Substitutions in a nanobody against a DUF1801 domain-containing protein

The target is a DUF1801 domain-containing protein from Ignavibacteria bacterium.

Target sequence: METKTTTIDQYLKTVDADKRRVLEDIRSSIRALVPDAVECINYGVPTFKLNGKNLIHFAAAKNHCSLFPGPGAIAAFSEELTAFATSKGTIRFTVESPLPKSLVRKIVKHLVEKTSSRA

Starting nanobody, numbered sequentially along the chain: QVQLVEYGGGSVQAGGYLRLSCVASGSTSSILYNGWYRQAPGKERELVASILIFGSTEYADSVKGRFTISRDNAKNTVYLQMNSLKPEDTAVYYCAAVTTSNFDIPYWGQGTQVTVSS

All structures and binding outcomes here are computed predictions, not measurements.

If the starting nanobody acquires Phe54Tyr and Asp104Asn, which way does binding move?

Prediction: Downward, most likely. In CDR2, Phe54 rests against target Ala59, Ala61 and Phe68. Tyrosine keeps only Ala61 of these and adds a hydrogen bond to target Ser66. In CDR3, Asn104 bonds to target Asn54 as aspartate does. Lost nonpolar packing may outweigh the new bond, though either substitution could be responsible. The starting design remains the incumbent, the best design so far, on which each mutant is built.

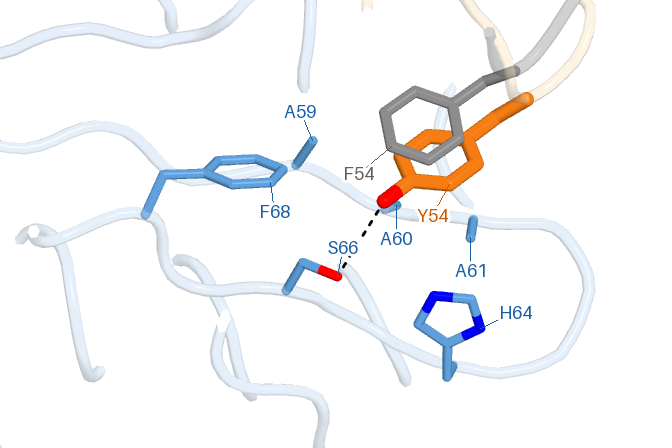
Phe54Tyr near target Ala59, Ala61, Ser66 and Phe68, with the old side chain gray, the new one orange and target residues blue. The close-ups each come from a single predicted structure, whose polar contacts are dashed; the description keeps to bonds found in a majority of the models.

Is Ser30Trp, in CDR1, harmful or helpful to the complex?

Prediction: Harmful. Ser30 only grazes target Lys88, whereas tryptophan lies against both Ser87 and Lys88 in that target loop. The added contact does not explain the decline.

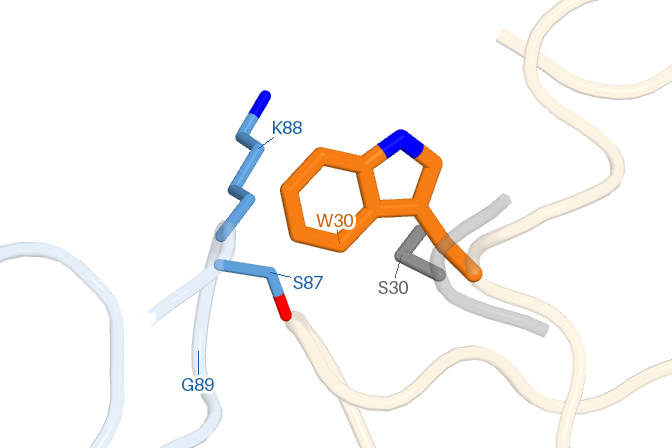
Ser30Trp beside target Ser87, Lys88 and Gly89.

Is the CDR1 mutant with Ser27Glu and Tyr33Arg going to bind the target worse?

Prediction: Yes, far worse. In the incumbent, Ser27 brushes target Lys88 and Tyr33 packs against target Tyr43. The mutant cannot be placed reliably on the target, so its contacts are unknown. Trading an aromatic partner of target Tyr43 for a charged, flexible chain is one plausible cost.

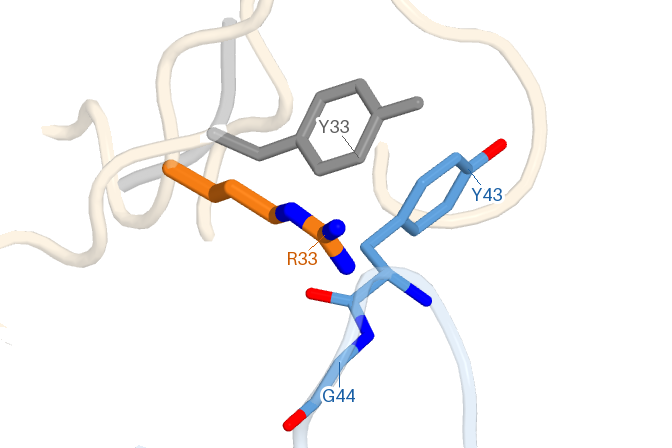
Tyr33Arg beside target Tyr43 and Gly44.

Which label fits the binding of a mutant with Ser30Val, Phe103Val and Asp104Tyr: gain, loss or neutral?

Prediction: Loss, and a large one. Ser30 hardly meets the target, but Phe103 in CDR3 sits against target Val45, His57 and Phe68, and Asp104 bonds to target Asn54. No dependable arrangement emerges for the mutant. Valine may cover those strand residues poorly, or tyrosine may not fit where aspartate does.

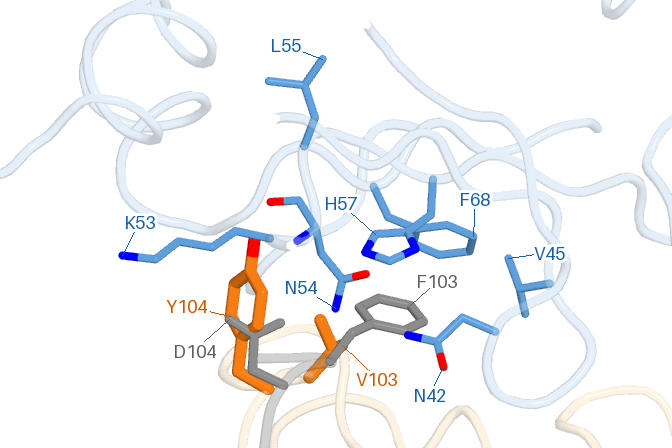
Phe103Val and Asp104Tyr, laid onto the earlier design's pose, near target Val45, Asn54, His57 and Phe68.

Suppose the incumbent acquires Pro106Ile in CDR3: in which direction does binding go?

Prediction: Upward, most likely. Both proline and isoleucine pack against target Tyr43, so the partner is unchanged. A branched hydrocarbon may fit the ring better, or removing proline may free the loop's backbone. This mutant becomes the incumbent.

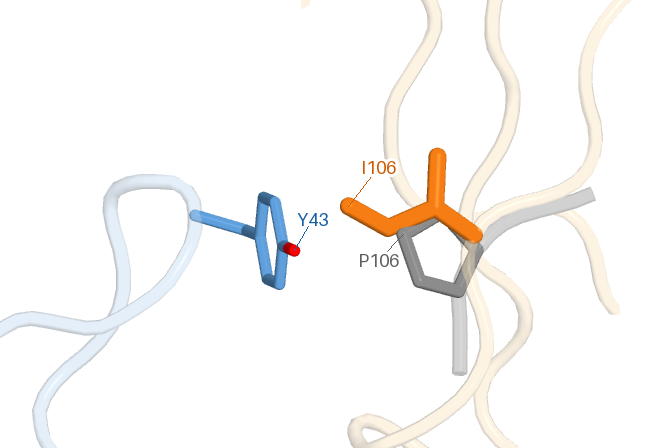
Pro106Ile next to target Tyr43.

Does Thr100His, in CDR3, help or harm the complex?

Prediction: It harms it. Both residues contact target Phe68 and Gly89, but histidine trades threonine's hydrogen bond to the backbone of target Lys88 for one to target Thr90. Binder Leu32 also loses touch with target Val45, suggesting that the larger side chain shifts how this version of the nanobody sits.

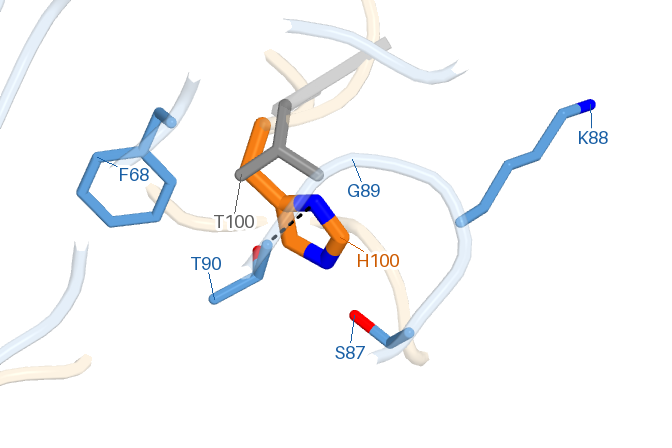
Thr100His among target Phe68, Lys88, Gly89 and Thr90.

Will a mutant combining Thr100His with Phe103His bind worse?

Prediction: Yes, much worse. The substitutions replace the threonine bonded to the backbone of target Lys88 and the phenyl ring lying on target Val45, His57 and Phe68. The mutant's placement is too uncertain to show new contacts. Since both positions normally meet target Phe68, changing them together may undermine the same patch.

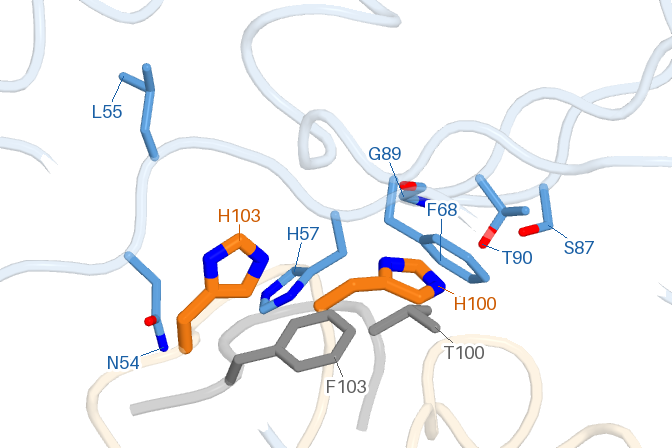
Thr100His and Phe103His near target Asn54, His57, Phe68 and Thr90.

Do Leu52Met and Phe103Trp together count as a gain, a loss or neutral for binding?

Prediction: Gain. In CDR2, Met52 keeps leucine's contact with target Gly44 and adds target Tyr43. Trp103 retains target Val45, His57 and Phe68, and its larger ring also reaches target Tyr43 and Asn54.

Nearby, binder Leu32 moves from target Val45 to Tyr43, binder Ile53 meets target Phe68, and binder Asp104 packs against target Asn54, while binder Phe54 leaves target Ala59 and Phe68. Fuller enclosure of target Tyr43 may explain the gain, but neither substitution can claim it alone. Both are carried forward.

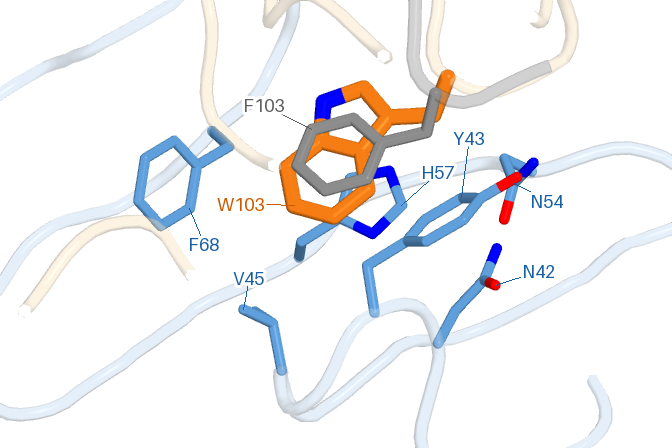
Phe103Trp among target Tyr43, Val45, Asn54, His57 and Phe68.

If this incumbent takes on Tyr33Trp and Thr100His, where does binding head?

Prediction: Downward, most likely. Trp33 meets target Tyr43 as tyrosine does. His100 adds packing against target Thr90 but gives up the bond to the backbone of target Lys88. Binder Phe54 regains target Ala59, yet binder Leu32 leaves target Tyr43, and binder Trp103 and Asp104 stop packing against target Asn54. These losses may outweigh the additions.

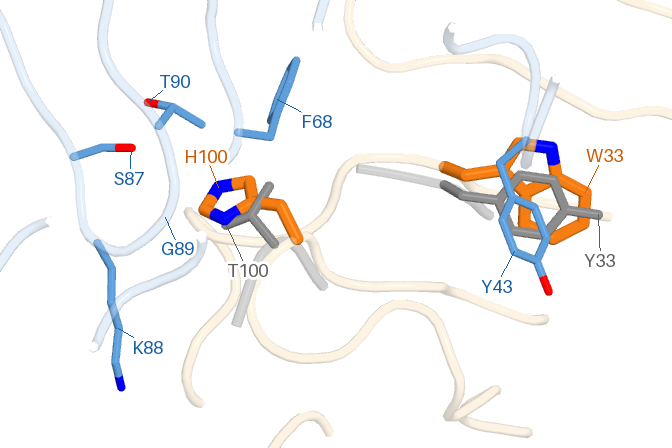
Tyr33Trp and Thr100His with target Tyr43, Phe68, Lys88 and Thr90.

Is the pairing of Tyr33Val and Ile53Tyr harmful or helpful?

Prediction: Very harmful. The incumbent sets Tyr33 against target Tyr43 and Ile53, in CDR2, against target Phe68. The mutant finds no convincing position on the target. Valine may be too short to reach its partner, or tyrosine may crowd CDR2.

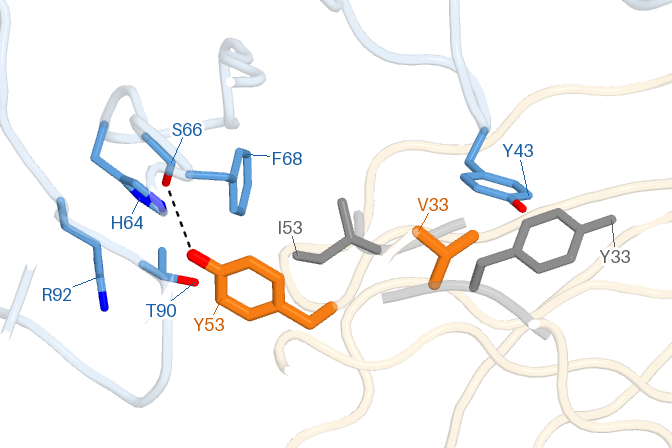
Tyr33Val and Ile53Tyr with target Tyr43, His64, Ser66 and Phe68.

With Met52 and Trp103 now in the binder, does Thr100His alone make binding worse?

Prediction: Yes, worse. Histidine lies against target Phe68, Gly89 and Thr90, but nothing replaces threonine's bond to the backbone of target Lys88. Binder Asp104 also loses its packing against target Asn54. In this setting, extra surface contact seems a poor exchange for the hydrogen bond.

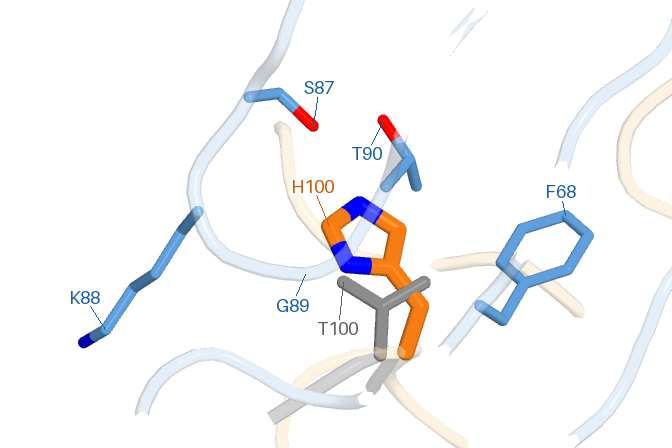
Thr100His beside target Phe68 and the target loop from Ser87 to Thr90.

Is the mutant with Trp103Tyr and Asp104Ser best labelled a gain, a loss or neutral?

Prediction: A large loss. Trp103 spans target Tyr43, Val45, Asn54, His57 and Phe68, while Asp104 bonds to both the side chain and backbone of target Asn54. The mutant yields no trustworthy complex. Shrinking these neighbors together may weaken packing and polar anchoring at once.

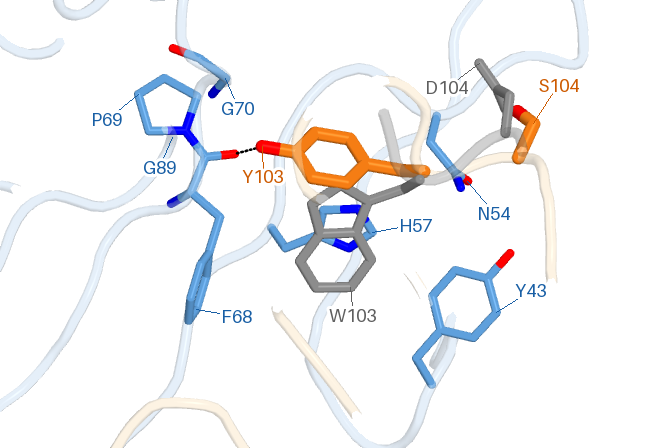
Trp103Tyr and Asp104Ser near target Tyr43, Asn54, His57 and Phe68.

Were the incumbent to acquire Trp103Thr, which way would binding move?

Prediction: Probably nowhere; it stays about flat. Of tryptophan's packing, threonine keeps only target His57. However, its backbone hydrogen-bonds to target Tyr43 and Asn54, and its hydroxyl to target Asn54 and His57. Binder Leu32 gains target Phe68 and binder Phe54 gains target Ala59 and His64, while binder Asp104 loses packing against target Asn54. Polar bonds and these adjustments apparently compensate for the missing ring. The incumbent keeps Trp103.

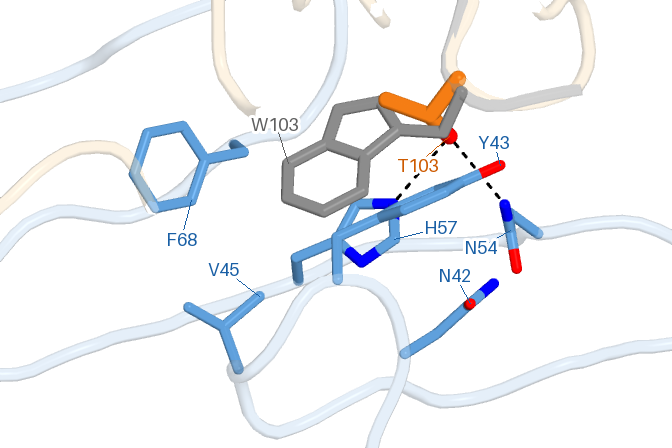
Trp103Thr among target Tyr43, Val45, Asn54, His57 and Phe68.

Are Thr100Ile and Asn102Tyr, both in CDR3, helpful or harmful together?

Prediction: Strongly harmful. Isoleucine preserves contact with target Phe68 and Gly89 but has no hydroxyl for the backbone of target Lys88. Binder position 102 has no consistent partner before or after, and binder Trp103 and Asp104 lose packing against target Asn54. The missing hydrogen bond is a likely contributor, although Tyr102 could also disturb the loop.

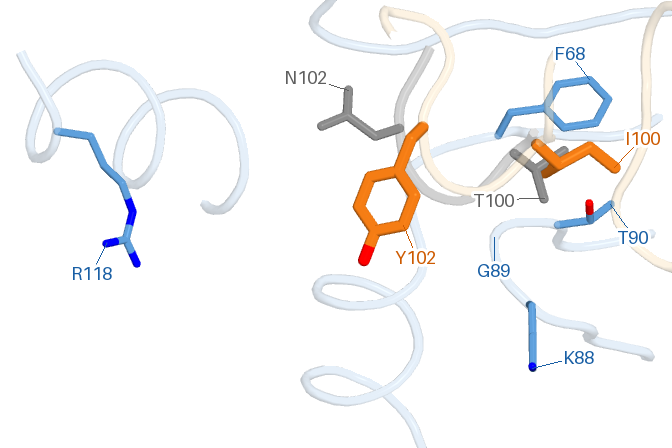
Thr100Ile and Asn102Tyr with target Phe68, Lys88, Gly89 and Thr90.

Is a mutant carrying Tyr33Trp, Thr100His and Ser101Thr going to bind worse?

Prediction: No, better. In CDR3, Ser101 only skims target Pro71 and Lys88, whereas threonine, with its extra methyl group, packs against both. His100 contacts target Phe68, Gly89 and Thr90 and bonds to the target backbone at Gly89 in place of Lys88. Trp33 stays on target Tyr43. Binder Phe54 gains target Ala59, His64 and Ser66, while binder Leu32 and Met52 leave target Tyr43 and binder Ile53 leaves target Phe68.

Tyr33Trp and Thr100His fare worse as a pair, so Ser101Thr makes the difference in this combination, perhaps by seating the loop where histidine can reach the target backbone. All three enter the incumbent.

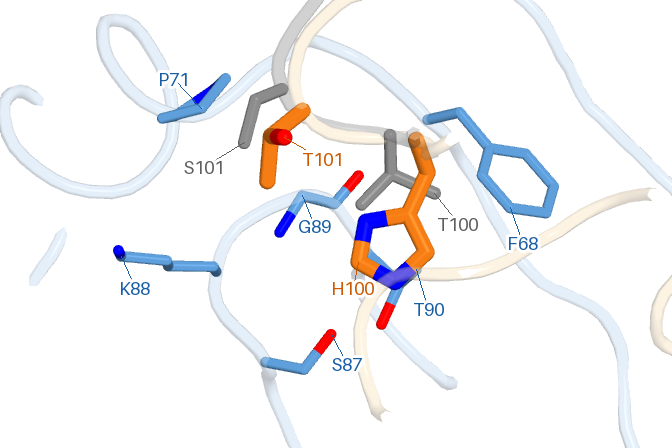
Thr100His and Ser101Thr near target Phe68, Pro71, Lys88, Gly89 and Thr90.

How should the double reversion Trp33Tyr and Trp103Phe be labelled: gain, loss or neutral?

Prediction: Loss, by a wide margin. Tyr33 still meets target Tyr43. Phe103 keeps target Val45, His57 and Phe68 but falls short of Tyr43. Binder Ile106 picks up that tyrosine, and binder Phe54 loses target Ser66. The smaller rings may fill this interface less well, though their separate effects are unknown.

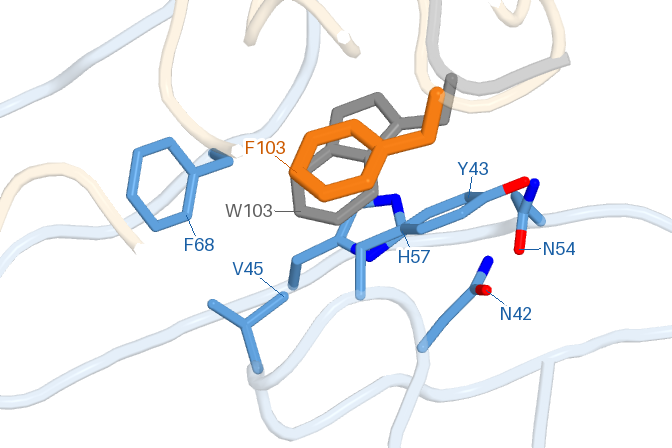
Trp103Phe among target Tyr43, Val45, His57 and Phe68.

If Phe54Leu, Thr57Arg and Asp104Tyr are added to the incumbent, which direction does binding take?

Prediction: Steeply downward, most likely. Phe54 now nestles among target Ala59, Ala60, Ala61, His64, Ser66 and Phe68. Thr57, also in CDR2, scarcely reaches target Glu2, and Asp104 bonds to target Asn54. The mutant's binding geometry is unresolved, so loss of the ring or of that bond is only a possible explanation.

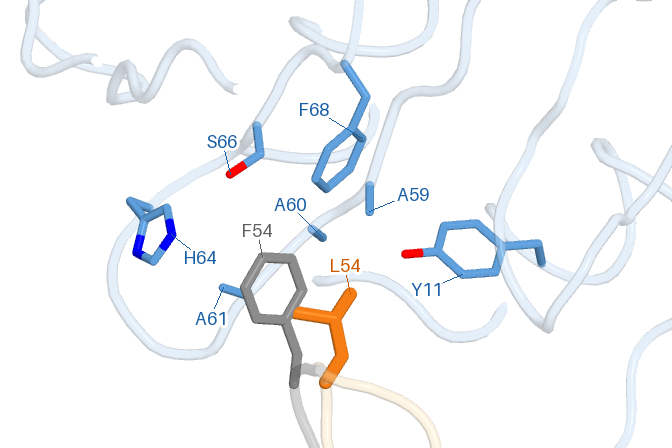
Phe54Leu among target Ala59, Ala60, Ala61, His64, Ser66 and Phe68.

Do Trp33Phe, Asn102Asp and Trp103Phe harm or help the complex?

Prediction: They harm it greatly. Phe33 keeps contact with target Tyr43, Phe103 loses it, and Asp102, like asparagine, has no stable partner. Binder Leu32, Met52 and Ile106 gain target Val45, Gly44 and Tyr43, respectively, without rescuing the mutant. Replacing both tryptophans again looks costly, although the new charge may also matter.

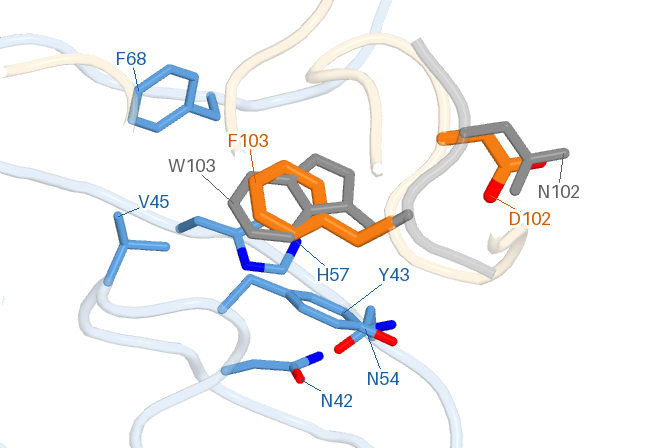
Trp103Phe and Asn102Asp near target Tyr43, Val45, His57 and Phe68.

Will the mutant with Phe54Tyr, Val98Phe and Ile106Thr bind the target worse?

Prediction: Yes, far worse. In the incumbent, Phe54 occupies the patch around target Ala59 to Ala61, while in CDR3 Val98 presses on target Tyr43 and Ile106 lightly touches it. The modelled complex is too uncertain to reveal new contacts. Added hydroxyl groups at nonpolar sites, or crowding of target Tyr43, could each contribute. The incumbent stands.

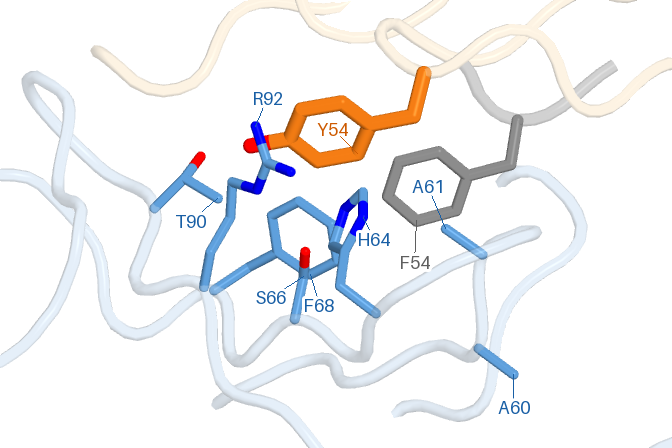
Phe54Tyr near target Ala60, Ala61, His64, Ser66 and Phe68.

The best design overall carries Tyr33Trp, Leu52Met, Thr100His, Ser101Thr, Phe103Trp and Pro106Ile. It is predicted to bind far better than the starting nanobody, and its interface is modelled with confidence.

Final sequence: QVQLVEYGGGSVQAGGYLRLSCVASGSTSSILWNGWYRQAPGKERELVASIMIFGSTEYADSVKGRFTISRDNAKNTVYLQMNSLKPEDTAVYYCAAVTHTNWDIIYWGQGTQVTVSS

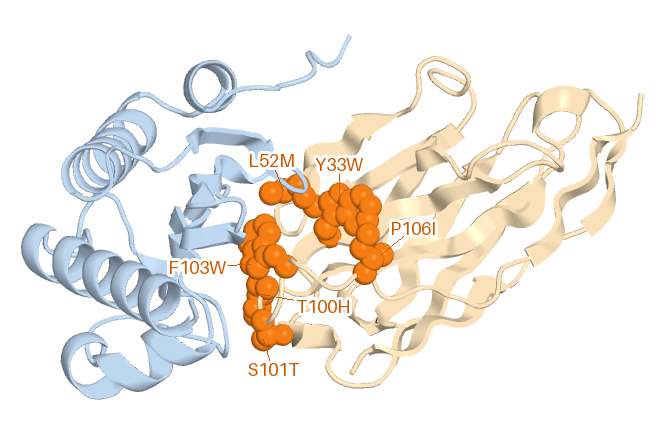
The whole final complex, with the target pale blue, the binder pale orange and side chains that differ from the start as orange spheres.

The predictions favor a binder that covers target Tyr43 and Phe68 with aromatic and other nonpolar side chains. Binder Trp33, Val98 and Trp103 gather around the tyrosine, with Trp103 extending to target Val45, His57 and Phe68, and binder Phe54 fills the alanine-rich patch beside target Phe68. Isoleucine is preferred to proline at binder position 106, while the separate value of Met52 is unknown. Bulk is not the only option at binder position 103, since a hydrogen-bonding threonine roughly matches tryptophan in the one setting tried.

They also favor polar anchors: binder Asp104 for target Asn54, and a side chain at binder position 100 that bonds to the target backbone at Lys88 or Gly89. Histidine there appears in an improved design only alongside Thr101, which packs against target Pro71 and Lys88.

The predictions argue against tryptophan at binder position 30 and against His100 without Thr101. With less certainty, because the substitutions come in groups, they also discourage a nonaromatic residue at binder position 33, isoleucine at 100, replacing Phe54 or Asp104, and shrinking Trp33 and Trp103 together.